# Substitutions in a nanobody against the protease Prp

The target is the ribosomal processing cysteine protease Prp from Entomoplasmatales.

Target sequence: MIKVKVKHESELIIQVEISGHAESGPYGQDLVCAAVSGITFGALNALDIHFSKDIDLEVLENKVIIKNKNLENQSLQTMLEMLKIQLSTIQSQYKQFIEIMEVY

Starting nanobody, numbered sequentially along the chain: QVQLVESGGGLVQPGGSLRLSCAASGFTSGNYEDTWVRQAPGKGPEWIATILTEIFAFYADSTKGRFTISRDNAKNTLYLQMTSLKPEDTALYYCARESVLRTSGGGKDYRGPGTQVTVSS

Here is the predicted structure of the unmutated complex.
Amino acid sequence: MIKVKVKHESELIIQVEISGHAESGPYGQDLVCAAVSGITFGALNALDIHFSKDIDLEVLENKVIIKNKNLENQSLQTMLEMLKIQLSTIQSQYKQFIEIMEVY
Amino acid sequence: QVQLVESGGGLVQPGGSLRLSCAASGFTSGNYEDTWVRQAPGKGPEWIATILTEIFAFYADSTKGRFTISRDNAKNTLYLQMTSLKPEDTALYYCARESVLRTSGGGKDYRGPGTQVTVSS
Repeated sequence: MIKVKVKHESELIIQVEISGHAESGPYGQDLVCAAVSGITFGALNALDIHFSKDIDLEVLENKVIIKNKNLENQSLQTMLEMLKIQLSTIQSQYKQFIEIMEVY
Repeated sequence: QVQLVESGGGLVQPGGSLRLSCAASGFTSGNYEDTWVRQAPGKGPEWIATILTEIFAFYADSTKGRFTISRDNAKNTLYLQMTSLKPEDTALYYCARESVLRTSGGGKDYRGPGTQVTVSS
């Protein structure tokens, strides 16, 4: 199961963490792994290109951590919200394979 | 001087097991997508497995369930654990590496020279 943690401060996204394990198996499980990895690394590349001074990206073997270092950058908030919405879209169709927890 | 060097190939009987290693050296600190590819004589390259992180690993249907990709970043080494080997698995196996953050690595594809795996009686 893939686990997503979205941490907020004053209703702004300050951190996104992706961890767990995308299980290899029947087509549905492989589809979730492909979709979530594409969303995640697509977002990592976009954040690195456009917001490198305002973001810390940590890609570890067991987790991906995205830390927002400039809460006043509205475009960065929009991109982080897009990432959350994309992951939530996958989760709504494949609830047993991905869990999203939001912390305020 | 970036380098990938494979090892662990050899002659093995059908049903046997091998563990291939790919030693990475000279790479800058960073996040890498690592891949095993094989090429049998007279055939094009065949993708076998890719690891982005332990969260996301992918396998070709031809070897799924028999082969496992892993890596040990402390040793800068990529692995392919092969089990239930068949004569059809006979090929040159090589590793490839690309930066996960393409703006940092520029999309450069790095490859090793490969290690031969021969599965026969």

All structures here are computed rather than measured, so every effect on binding is a prediction.

## Mutant 1: T to R at position 103

In the nanobody's CDR3, T103 hydrogen-bonds to target D48. Arginine improves predicted binding, and this mutant becomes the incumbent. R103 forms a salt bridge with D48, hydrogen-bonds to its backbone, and lies against both D48 and target I49. Its length and positive charge probably suit this acidic spot on the helix.

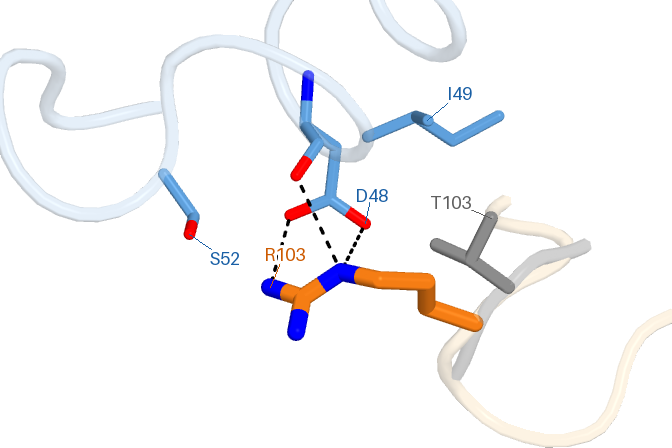
T to R at position 103, with the old side chain gray, the new one orange, and target D48, I49 and S52 blue. Only one of the repeated predictions is pictured each time, with dashes for its possible hydrogen bonds; the text follows the consensus of the predictions, so the two can differ.

## Mutant 2: E to H at position 54

E54 in CDR2 makes backbone hydrogen bonds to target H21 and E61, while sitting close to E61's like charge. With histidine, predicted binding is reduced. Those bonds persist, and binder I55 adds a backbone bond to E61, so the contacts do not explain the loss.

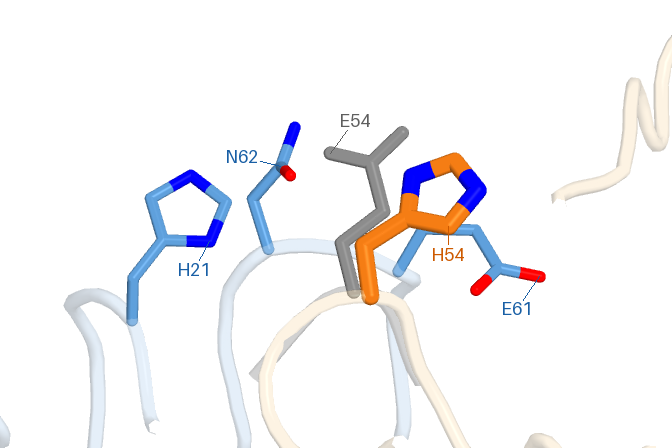
E to H at position 54, beside target H21, E61 and N62.

## Mutant 3: R to L at position 103

The incumbent's R103 pairs with target D48 and touches I49. Leucine leaves predicted binding essentially unchanged, and arginine stays. L103 touches target N45 and bonds to it through the backbone, while binder R102 loses its bond to N45 and binder N73 its packing against target E61. The new contacts may offset the missing salt bridge.

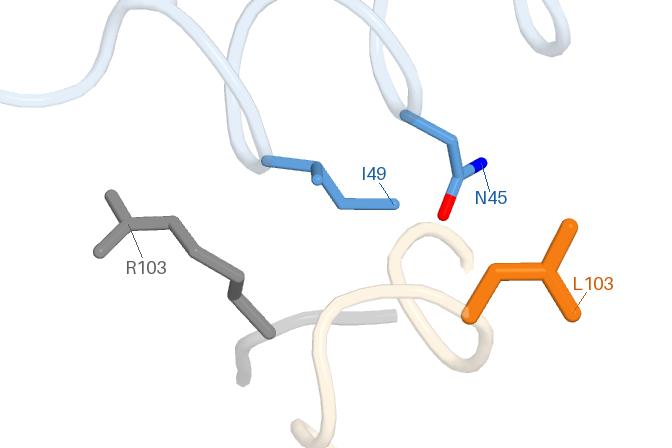
R to L at position 103 near target N45 and I49, with the old binder laid onto the new pose.

## Mutant 4: F to Y at position 56

F56 in CDR2 nestles among target A22, V36, S37 and F41. Predicted binding is sharply reduced by tyrosine, and the model finds no reliable binding position. This largely nonpolar patch may lack room or a partner for the added hydroxyl.

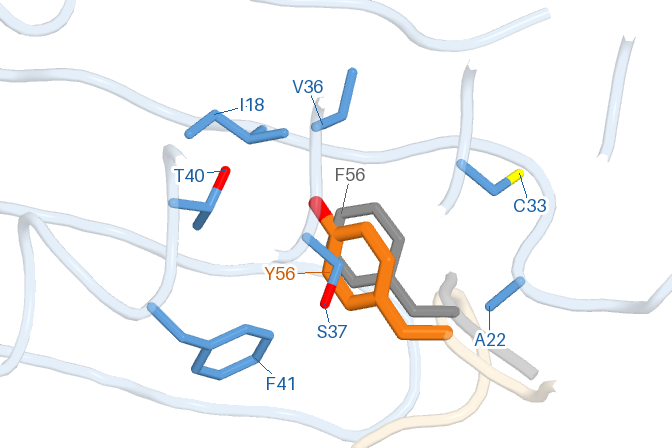
F to Y at position 56, with target residues including A22, V36, S37 and F41.

## Mutant 5: F to L at position 56

Leucine replaces the same ring, which rests on the target helix at V36, S37 and F41. The result is a large reduction in predicted binding, with no trustworthy pose. Hydrophobicity alone seems insufficient, perhaps because leucine fills less space.

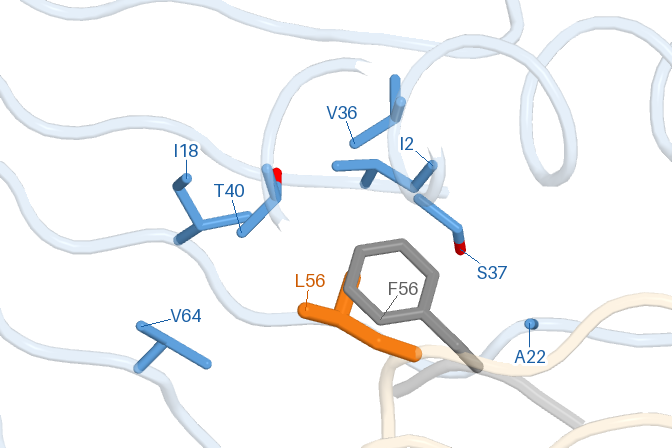
F to L at position 56, with target residues including I18, A22, V36 and S37.

## Mutant 6: I to Q at position 55

I55 in CDR2 touches target S19, N62 and K63 and shares a backbone hydrogen bond with A22. Glutamine greatly reduces predicted binding and leaves the nanobody's placement uncertain. Its amide may be costly to shield from water here.

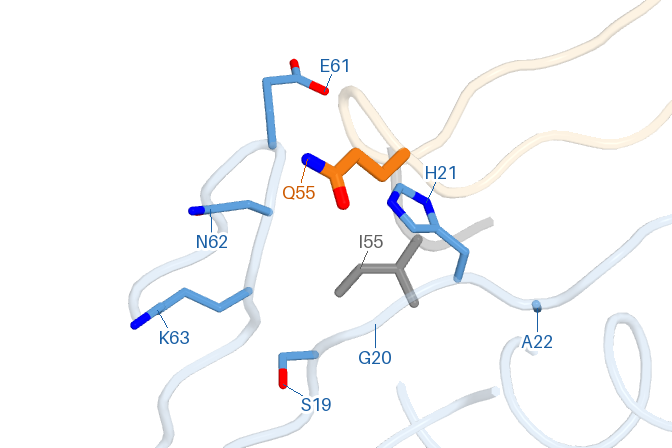
I to Q at position 55, laid onto the earlier pose near target S19, A22, N62 and K63.

## Mutant 7: F to I at position 56

This substitution puts a beta-branched side chain where F56 meets target A22, V36, S37 and F41. Predicted binding is much reduced, and no dependable pose emerges. Together with leucine and tyrosine, this suggests a site shaped for a flat ring without a polar tip.

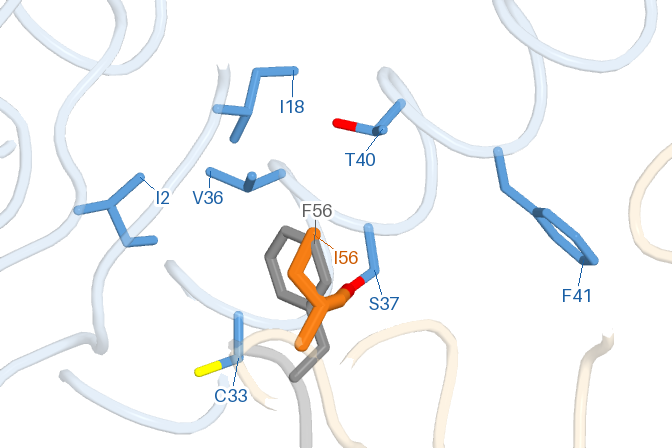
F to I at position 56, with target residues including C33, V36, S37 and F41.

## Mutant 8: T to R at position 53

T53 in CDR2 lies against target E61. With arginine, predicted binding is heavily reduced, and the complex cannot be modelled confidently. Although the charges are complementary, arginine may be too bulky, and binder R71 already pairs with E61.

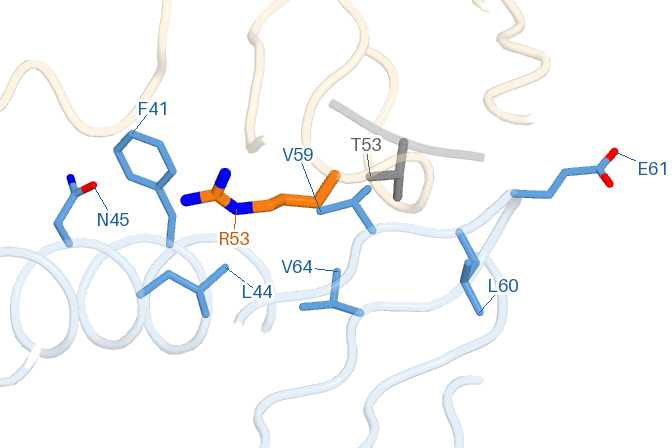
T to R at position 53, with target residues including F41, V59, L60 and E61.

## Mutant 9: E to S at position 54

Besides its backbone bonds to target H21 and E61, E54 leans on E61 itself. Serine reduces predicted binding, leaving no reliable pose to inspect. Both replacements remove the negative charge without benefit, so glutamate may contribute something that outweighs the repulsion.

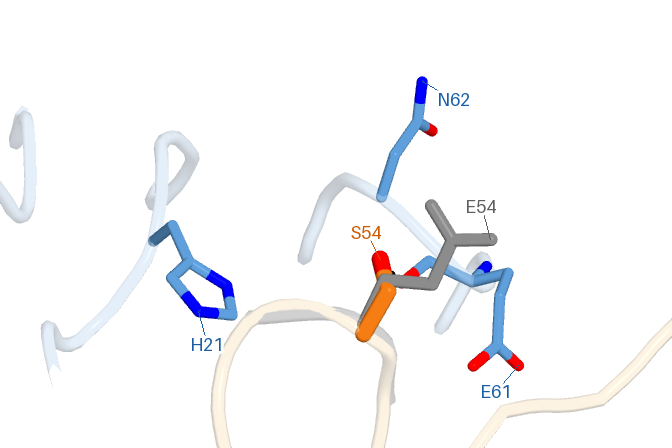
E to S at position 54, beside target H21, E61 and N62.

## Mutant 10: V to T at position 100

V100 in CDR3 touches target F41, and its backbone bonds to target N45. Predicted binding is strongly reduced with threonine, and the pose is unresolved. The two side chains are similar in shape, which points to a penalty for placing a hydroxyl against the aromatic ring.

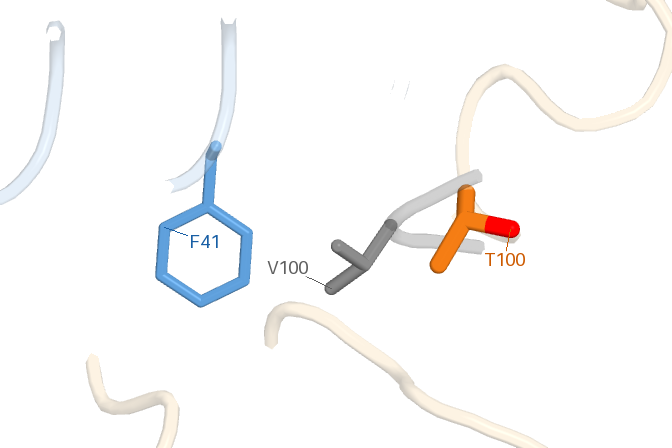
V to T at position 100, laid onto the earlier pose beside target F41.

## Mutant 11: I to M at position 55

Methionine replaces I55, which contacts target S19, A22, N62 and K63. Predicted binding is improved, and M55 joins R103 in the incumbent. It keeps the side-chain contacts, adds target I18 and G20, and makes its backbone bond with target E61 in place of A22. A longer, flexible nonpolar chain probably reaches further along this strand and loop.

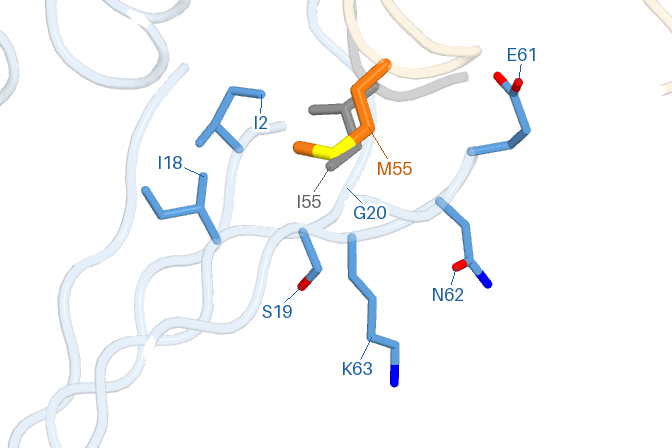
I to M at position 55, with target residues including I18, S19, G20 and E61.

## Mutant 12: L to I at position 52

L52 in CDR2 rests on target F41. Isoleucine brings a large improvement in predicted binding and is carried forward. I52 still touches only F41, but other contacts shift: binder N31 bonds to the backbone of target V59, binder F56 reaches target C33, and binder F58 reaches target S37. Binder N73 loses its packing against target E61. Branching nearer the backbone may help the loops settle onto the target.

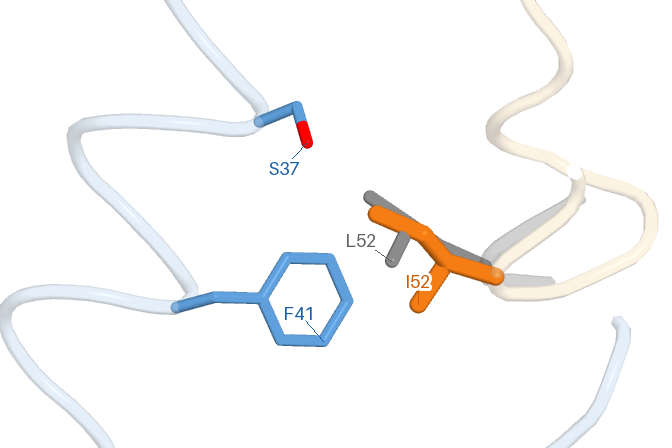
L to I at position 52, beside target S37 and F41.

## Mutant 13: I to Y at position 52

The incumbent's I52 has target F41 as its sole partner. Predicted binding is greatly reduced by tyrosine. Y52 still meets F41, while binder R103 loses contact with target I49. The larger ring may disturb the fit, though so small a contact change hardly explains the drop.

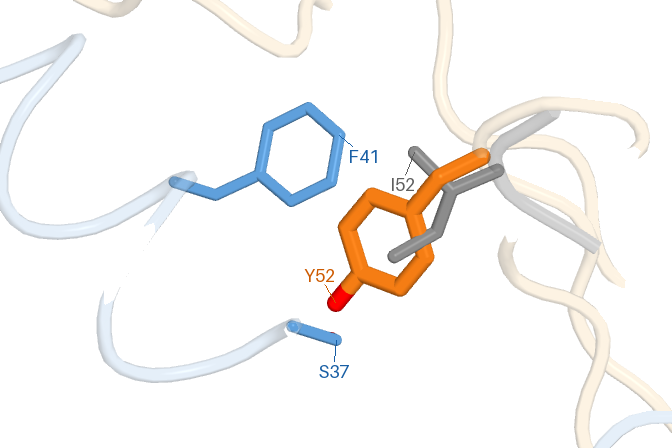
I to Y at position 52, beside target S37 and F41.

## Mutant 14: R to I at position 102

R102 in CDR3 engages target N45 through a backbone hydrogen bond. Isoleucine reduces predicted binding. I102 keeps that bond and adds packing against N45, but binder M55 loses its backbone bond to target E61, and binder F58 its contact with target S37. The local gain appears to come at CDR2's expense.

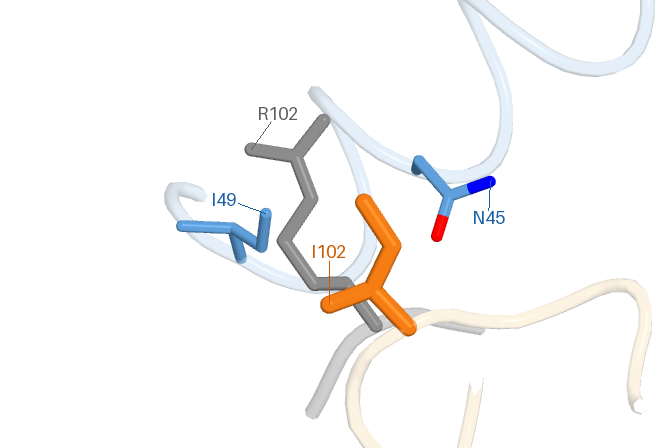
R to I at position 102, beside target N45 and I49.

## Mutant 15: S to P at position 99

S99 in CDR3 makes no lasting contact with the target. Predicted binding is about the same with proline, so the incumbent keeps serine. P99 also lacks a steady partner, and the loop seems to tolerate its rigidity.

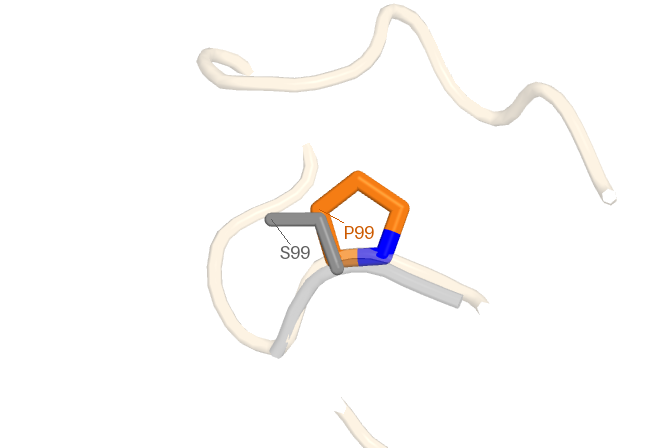
S to P at position 99, with no target residue close enough to draw.

## Mutant 16: R to T at position 103

In the incumbent, R103 pairs with target D48, touches I49 and hydrogen-bonds to S52. Returning to threonine sharply reduces predicted binding. T103 keeps only a hydrogen bond to D48. Binder M55, F58 and L101 lose contact with target G20, S37 and D48, respectively, although binder F56 regains target A22. Since leucine roughly matches arginine in an earlier background, reach may matter at least as much as charge.

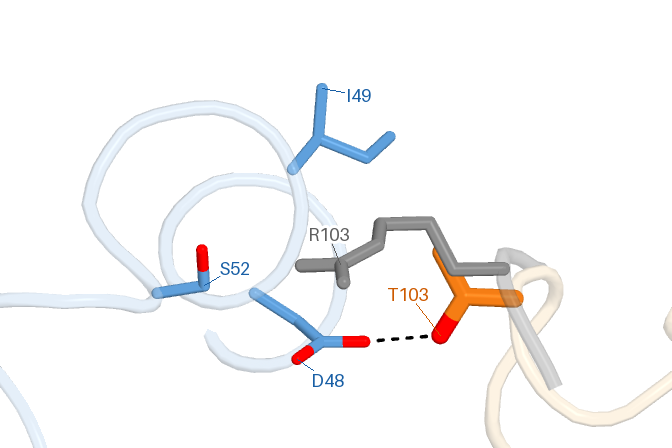
R to T at position 103, beside target D48, I49 and S52.

## The best design and what Prp favors

The best design is mutant 12, which combines L to I at position 52, I to M at position 55 and T to R at position 103. Its predicted binding is greatly improved over the start, and its interface is modelled with moderate confidence.

Final sequence: QVQLVESGGGLVQPGGSLRLSCAASGFTSGNYEDTWVRQAPGKGPEWIATIITEMFAFYADSTKGRFTISRDNAKNTLYLQMTSLKPEDTALYYCARESVLRRSGGGKDYRGPGTQVTVSS

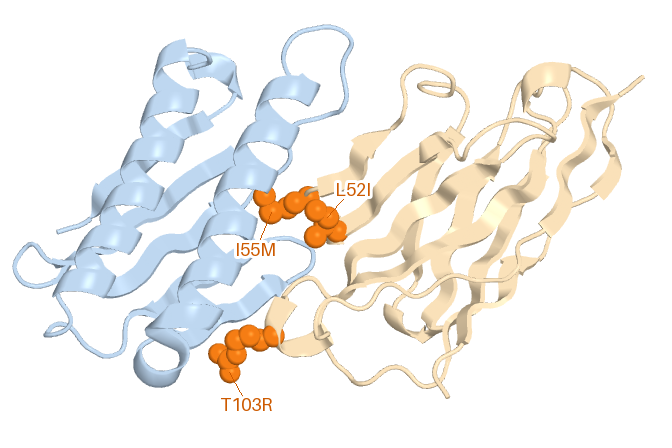
The whole final complex, with the target pale blue, the binder pale orange and the side chains that differ from the start as orange spheres.

The predictions favor a closely fitted nonpolar core around target F41: isoleucine at binder position 52, phenylalanine at 56 and valine at 100. Beside it, they favor methionine at 55, reaching target I18 to G20, and keeping binder T53 and E54 against target E61. Position 103 prefers a longer side chain than threonine, with arginine engaging target D48. Binder N31, F58 and L101 add packing, and framework K64 and R71 form salt bridges with target D30 and E61, but no substitution tests their importance.

The predictions disfavor polar replacements at 55 and 100, tyrosine at 52 or 56, aliphatic residues at 56, arginine at 53, histidine or serine at 54, and isoleucine at 102. On this target, precise shape appears to be a better guide than charge matching alone.